# Antibody Fv variants against a DUF3127 domain-containing protein

The target is a DUF3127 domain-containing protein, possibly a single domain of it. The site combines a short helix with neighbouring loops and strands, and is rich in charged side chains.

Target sequence: MEIKGTIKKISATVQISERFRKREFVVEYASNPDYPQPLQFEMVQDRCELLDPFQEGQQVEISFDLRGREWTNPQGQVKYFNTLQAWKLVAEKSSANPAAPKPAKTETGPIPQEQPGWLENETSDDLPF

Starting Fv: VH: QVQLQESGPGLVKPSETLSLTCTVSGFSISKHNYHWVRQAPGKGLEWLGVIYGSGSTTDNTPFTSRLTISVDTSKNQFSLKLSSVTAADTAVYYCARSEEDTIQHWGQGTLVTVSS VL: EIVLTQSPDFQSVTPKEKVTITCRASQSVGKLLHWYQQKPDQSPKLLIKHASELLSGIPSRFSGSGSGTDFTLTINSLEAEDAATYYCQQSQDYPYTFGQGTKLEIK

Structure prediction before any mutation:
Amino acid sequence: MEIKGTIKKISATVQISERFRKREFVVEYASNPDYPQPLQFEMVQDRCELLDPFQEGQQVEISFDLRGREWTNPQGQVKYFNTLQAWKLVAEKSSANPAAPKPAKTETGPIPQEQPGWLENETSDDLPF
Amino acid sequence: QVQLQESGPGLVKPSETLSLTCTVSGFSISKHNYHWVRQAPGKGLEWLGVIYGSGSTTDNTPFTSRLTISVDTSKNQFSLKLSSVTAADTAVYYCARSEEDTIQHWGQGTLVTVSS
Amino acid sequence: EIVLTQSPDFQSVTPKEKVTITCRASQSVGKLLHWYQQKPDQSPKLLIKHASELLSGIPSRFSGSGSGTDFTLTINSLEAEDAATYYCQQSQDYPYTFGQGTKLEIK
């Protein structure tokens, strides 16, 4: 699936487990310009570096898959989680030339996973999600 | 143009450590992801692992206990060590660089034979 | 681990014919399937990325299609230089895995 939007935020790459790493970014999607939708995407594994030449405010086309998983909490309740897993990012034609890409740095970003406390684990298997 | 060249001993005795180095020309190794892939004679391709521009690595699960991938940024090289080798580790070993998530630039490959 | 199964394993083909090679994934890989050509004593060469994107410098007789679990590499008019082994490879999840290969020979 493809959408077009404007990059709002690019997070640092985070090593979630020994065999899984991801990099989150937010794109504002606005089929109606008056009602932008801030969509969170993730690049996983060696795709994390695809974000290196991009900057906040840049217009892009994102190719992605919808990924879902089911998780049963300790109370026996079934929960569902959806992920927008991007695999390609292309600069759209913009009115201004993008600034030269800054060298990417892996940084210790804030840990945004305190909410909700019973979720935001890697998948239960060796497969990354 | 990026060029990758494998180097190391072509013959390794069983139970010893296979050690290969990939020299990268034309680009800084710290800015890309690099892979090791092997091919046993007459067989298909097997992915061994990746080293990221950060220096972190991910190995193929069957090799985790025996495989080390490392980088020397000062020499623009990355390396493979595979311990406790057997005849099953006889293969052509390729180093490669990915662009995006596709492995596009390959070295010429080097045959490593495990024989007593 | 995602297993890729190619068909056929081997094919002997007359020049100018259309050749079709299939790759089936054990689970969905979306569009993250790639095709390589390997000639004897050479390194693999990427032909097609992301199921259908032809790499620069690859002849237009090569094409790819598919998504999810079923993928096809097509050579529309085989030339003698196309005699090689062809591999599919997925990049959806680690470990990256390859199909077992399809060897094409010229009759």

All structures and binding outcomes here are computed predictions, not measurements. Numbering is sequential along each chain. Each variant is built on the best design so far, called the parent sequence.

## The target helix and adjoining strands

The first variant is heavy-chain D101→N / light-chain K31→F. In CDR-H3, D101 forms a salt bridge with target R47, while K31 in CDR-L1 lies against target W87. Predicted effect on affinity: detrimental. No reliable complex emerges, so contacts cannot show whether either lost charge or the added ring is responsible.

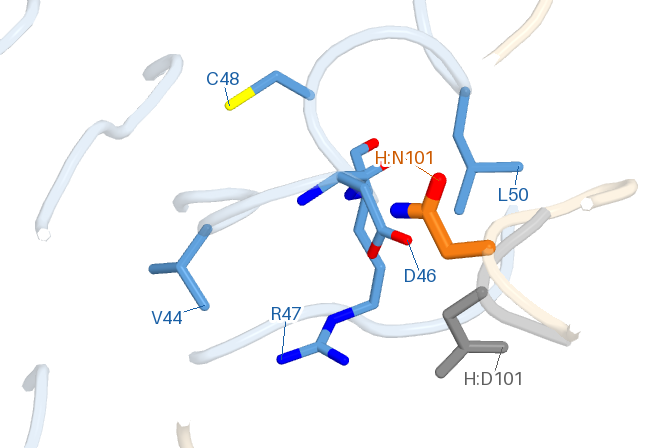
Heavy-chain D101→N laid onto the parent pose near target R47 and L50, with the old side chain gray, the new one orange and target residues blue. Each close-up shows one of several predicted models, with close polar atoms joined by dashes; the text goes by what most predictions agree on, which may be fewer bonds.

In light-chain G30→S / S91→Q, the glycine grazes target D65 and the S91 backbone hydrogen-bonds to target R47. This variant is a stronger predicted binder and becomes the parent sequence. S30 hydrogen-bonds to D65, and Q91 keeps the backbone bond. Heavy-chain D59 gains a salt bridge to target R19, while heavy-chain D101 leaves R47 for target L50. The new hydroxyl plausibly suits the D65 carboxylate, though neither replacement is tested alone.

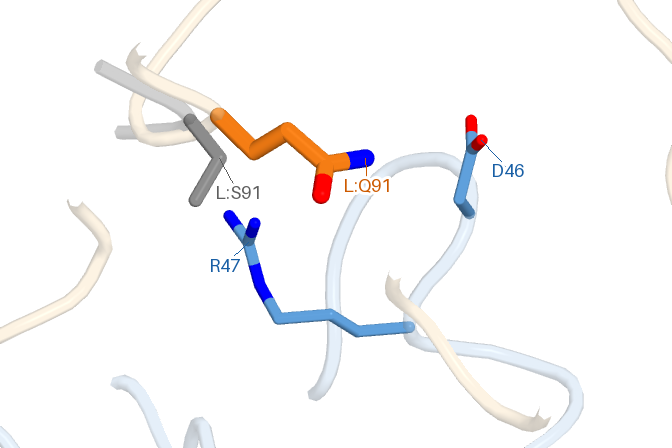
Light-chain S91→Q beside target D46 and R47.

Heavy-chain E100→R / D101→I changes two CDR-H3 acids resting on target L50. If it goes ahead, the parent sequence is expected to remain by far the better binder. The variant has no dependable pose. The sharp change in loop charge or the added bulk may be at fault.

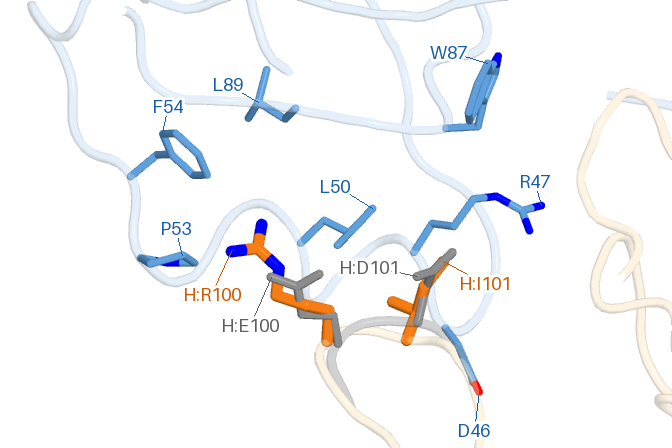
Heavy-chain E100→R / D101→I near target R47, L50 and W87.

## Around target R19 and D46

Next is heavy-chain D59→Y / light-chain Q92→W. D59 in CDR-H2 holds target R19 by a salt bridge and a backbone hydrogen bond, and Q92 in CDR-L3 hydrogen-bonds to target R47 and Q85. Expected effect on affinity: strongly detrimental. The new contacts are uncertain, but tyrosine cannot supply the charge that pairs with R19, a possible cause.

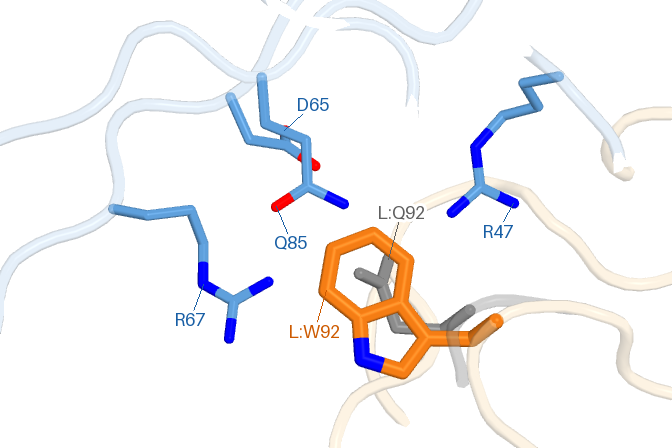
Light-chain Q92→W among target R47, D65, R67 and Q85.

Heavy-chain Y52→F / D59→Y alters the same partner of R19, along with a CDR-H2 ring lying against target R21 and D46. The variant is modelled as a much weaker binder than the parent sequence. It cannot be placed reliably. The shared D59→Y is a suspect, although the missing Y52 hydroxyl may also matter.

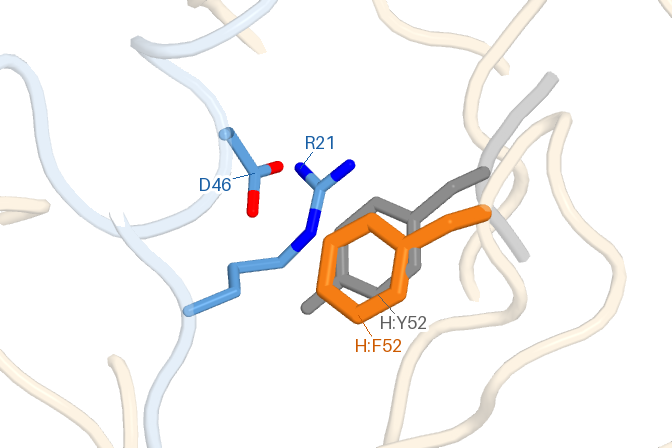
Heavy-chain Y52→F beside target R21 and D46.

Heavy-chain D59→P / light-chain Y96→R replaces that aspartate and a CDR-L3 tyrosine that touches and hydrogen-bonds to target D46. With these replacements, the parent sequence is predicted to stay far ahead. No trustworthy pose results. Proline removes the charge and constrains the backbone, while arginine, though complementary to D46 in charge, may fit the ring's space poorly.

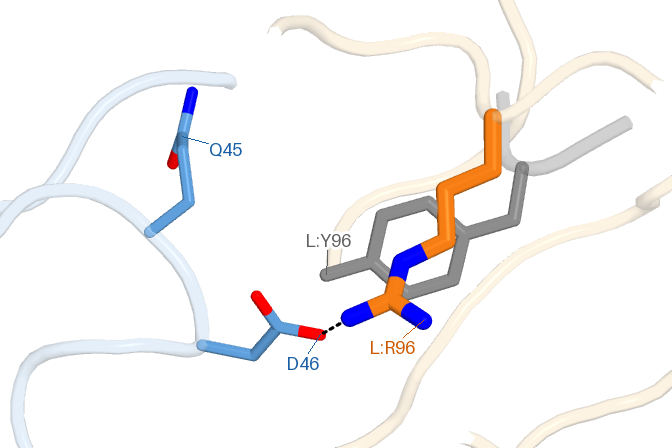
Light-chain Y96→R beside target Q45 and D46.

## The heavy-chain loops and the target helix

In heavy-chain T57→N / D101→G, the threonine brushes target E18 and the aspartate rests on target L50. Computed effect on affinity: beneficial, and both replacements carry forward. N57 and G101 make only glancing contacts, but heavy-chain Y52 now meets target E49, and light-chain H50 meets target K88. Heavy-chain E100 eases off L50. Glycine may let the neighbouring loops settle, though its share cannot be separated from that of N57.

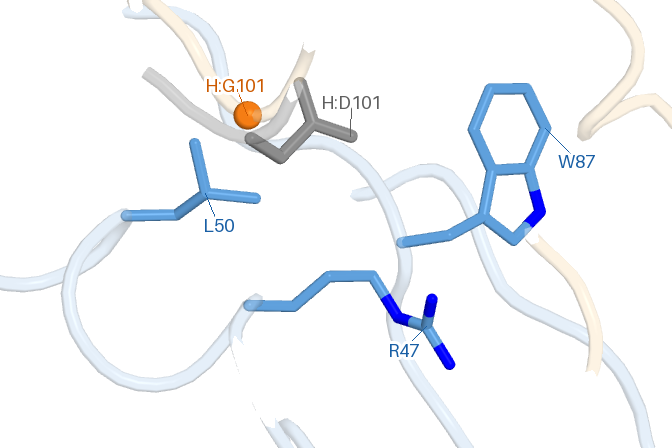
Heavy-chain D101→G near target R47, L50 and W87.

Heavy-chain N33→L / light-chain Q91→L follows. N33 in CDR-H1 hydrogen-bonds to target R21, E49 and the D46 backbone, while the Q91 backbone bonds to target R47. Relative to the parent sequence, this is a far weaker predicted binder. L91 keeps its backbone bond, but L33 merely leans on D46. Leucine is close to asparagine in size but has no polar group, so the lost hydrogen bonds are a likely cost.

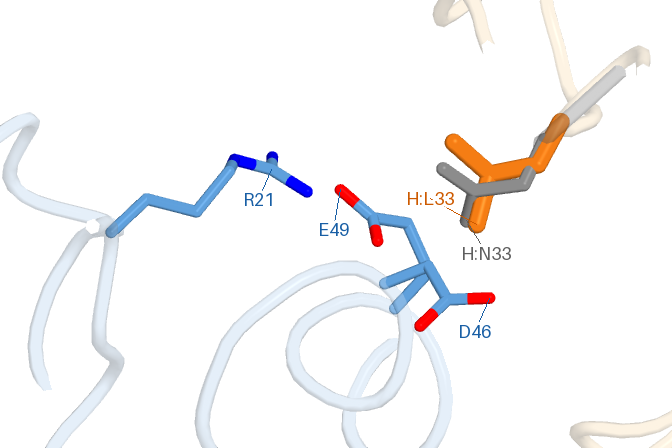
Heavy-chain N33→L among target R21, D46 and E49.

Heavy-chain E100→D / G101→D changes two residues that skim target L50. If it is adopted, the parent sequence is expected to be much the better binder. D100 still skims L50, D101 presses on target R47 and L50, and the pose shifts, parting light-chain H50 from target K88. A side chain at 101 may displace the Fv despite adding contact, although the shorter acid at 100 could contribute.

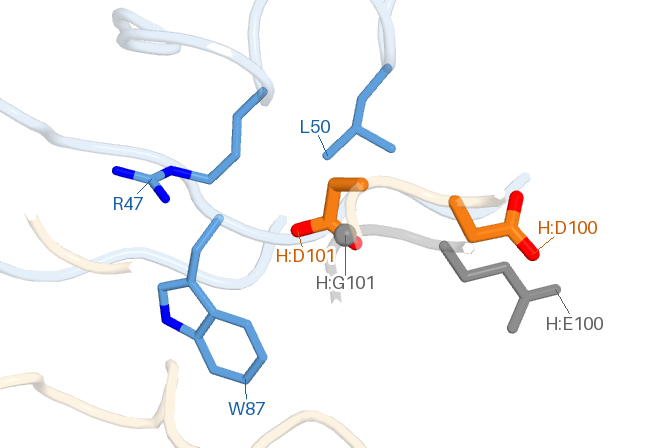
Heavy-chain E100→D / G101→D near target R47, L50 and W87.

In heavy-chain S98→R / light-chain S30→D, S98 just reaches target D46 and S30 hydrogen-bonds to target D65. Modelled effect on affinity: strongly detrimental. Without a credible pose, the reasons are tentative: D30 would face another acid, and R98 may crowd the helix.

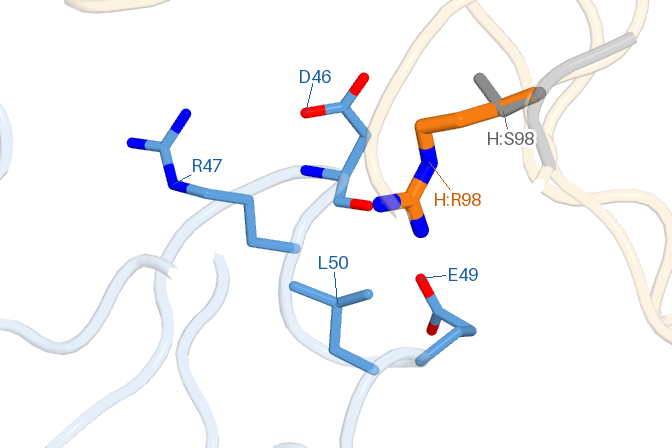
Heavy-chain S98→R laid onto the parent pose near target D46, R47 and E49.

## CDR-L3 and CDR-H2

Heavy-chain S56→G / light-chain Q92→W replaces a serine grazing target Q15 and a glutamine now only loosely touching target R47, D65, R67 and Q85. The variant is a stronger computed binder and becomes the parent sequence. In a shifted pose, W92 lies against D65 and R67 and bonds to R47 through its backbone. Light-chain D93 gains a hydrogen bond to target Q45, while G56 has no lasting contact. The broad indole plausibly covers the strand surface better, though glycine may help too. The earlier loss with Q92→W thus more likely reflects heavy-chain D59→Y, although the parent sequence also differs.

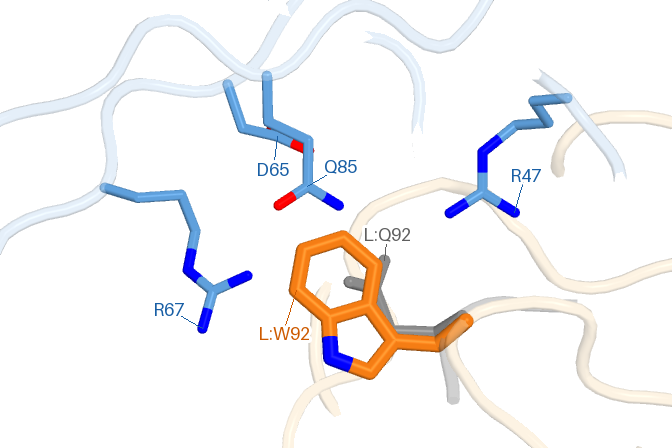
Light-chain Q92→W among target R47, D65, R67 and Q85.

Heavy-chain S54→T / D59→R changes a serine at the fringe of target R21 and E49, and the acid paired with target R19. If it goes ahead, the parent sequence is predicted to remain the better binder. T54 only brushes R21, and R59 scarcely reaches R19. Exchanging a salt bridge for like charges is the probable penalty.

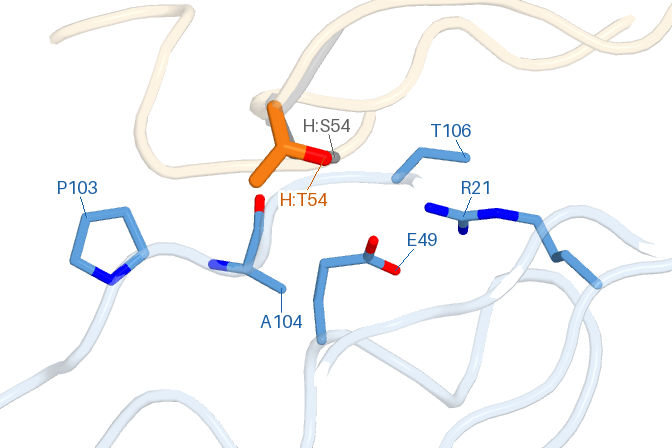
Heavy-chain S54→T near target R21 and E49, with the old binder laid onto the new pose.

## Around target E49 and W87

In heavy-chain N33→R / light-chain K31→Q, the asparagine hydrogen-bonds to target E49 and the D46 backbone, and the lysine lies along target W87. Predicted effect on affinity: strongly detrimental. The complex is too uncertain to interpret, but arginine may be too long to reproduce the close bonds of N33.

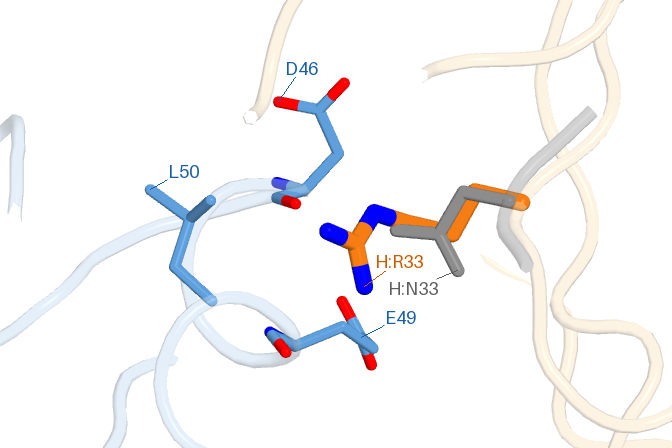
Heavy-chain N33→R laid onto the parent pose near target D46, E49 and L50.

Heavy-chain D59→Y / light-chain K31→G replaces the partners of target R19 and W87, respectively. This variant is expected to bind much more weakly than the parent sequence. Neither new residue keeps a stable contact, so losses on both chains probably add up.

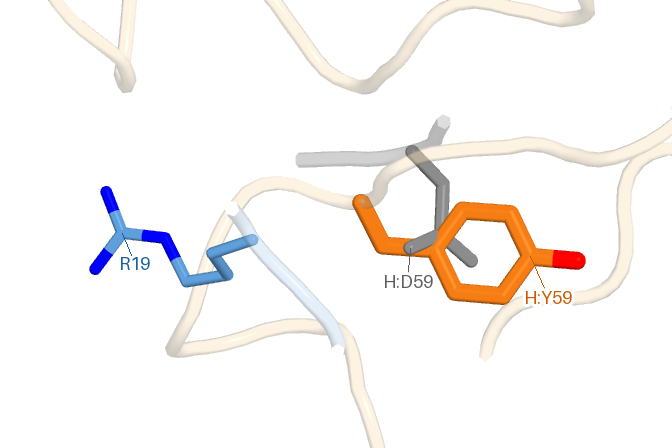
Heavy-chain D59→Y beside target R19.

Heavy-chain N33→H / Y52→F alters the amide bonded to target D46 and E49 and the ring against target R21 and D46. With both in place, the parent sequence is predicted to be far the better binder. The pose moves: H33 keeps a bond to E49 but loses the one to the D46 backbone, and F52 leaves its partners for E49. Even similar side chains seem unable to preserve this geometry, at least when changed together.

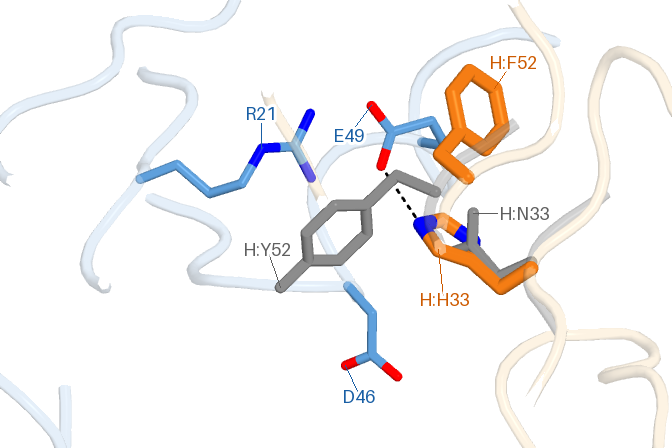
Heavy-chain N33→H / Y52→F near target R21, D46 and E49, with the old binder laid onto the new pose.

## The target loop at Q45 and D46

In heavy-chain S98→D / light-chain Y94→F, the serine has no persistent contact, while the tyrosine rests on target Q45 and hydrogen-bonds to the D46 backbone. Expected effect on affinity: detrimental. D98 finds no partner, F94 meets target Q15 and E18 in an altered pose, and light-chain D93 loses its bond to Q45. The hydroxyl probably anchors the ring, though an added acid near D46 could also hurt.

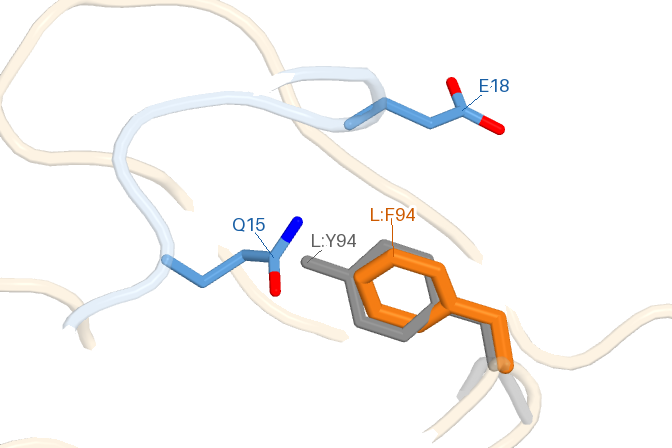
Light-chain Y94→F near target Q15 and E18, with the old binder laid onto the new pose.

Light-chain Y94→F / Y96→R replaces both tyrosines that hydrogen-bond to target D46. The variant is a far weaker predicted binder than the parent sequence. No reliable pose is available, but losing both hydroxyls is a reasonable explanation.

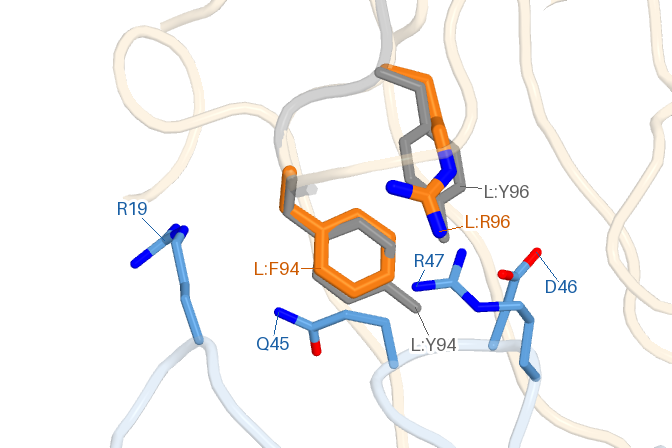
Light-chain Y94→F / Y96→R laid onto the parent pose near target Q45, D46 and R47.

## The whole interface

The best design carries heavy-chain S56→G / T57→N / D101→G and light-chain G30→S / S91→Q / Q92→W. Its modelled interface is confident, and it is predicted to bind far better than the start.

Final Fv: VH: QVQLQESGPGLVKPSETLSLTCTVSGFSISKHNYHWVRQAPGKGLEWLGVIYGSGGNTDNTPFTSRLTISVDTSKNQFSLKLSSVTAADTAVYYCARSEEGTIQHWGQGTLVTVSS VL: EIVLTQSPDFQSVTPKEKVTITCRASQSVSKLLHWYQQKPDQSPKLLIKHASELLSGIPSRFSGSGSGTDFTLTINSLEAEDAATYYCQQQWDYPYTFGQGTKLEIK

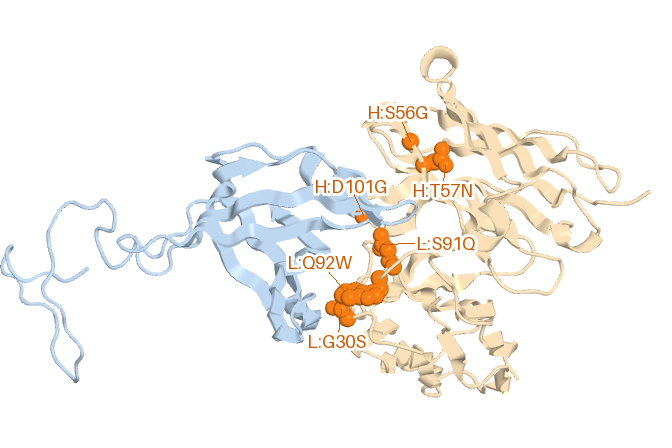
The final complex, with the target pale blue, the binder pale orange and side chains that differ from the start as orange spheres.

The predictions favor neutral hydrogen-bonding groups around target D46 and E49: a compact amide at heavy-chain 33, and tyrosines at light-chain 94 and 96. Heavy-chain Y52 packs alongside, and light-chain Q91 also bonds to D46 in the final complex. Target R19 appears to want an acid at heavy-chain 59, since every variant replacing that aspartate fares worse.

Along the strands, the favored light-chain residues are a small hydrogen-bond donor at 30 for target D65 and a broad aromatic at 92 for target D65 and R67. Light-chain K31, L32 and H50 cover target W87, and light-chain E53 pairs with target K88. Beside target L50, the predictions lean toward glycine at heavy-chain 101.

Because replacements come in pairs, these preferences are inferences. The predictions argue against placing like charges opposite target R19 or D65, adding bulk to CDR-H3, and trading the hydrogen bonds around target D46 for hydrophobic groups or arginine.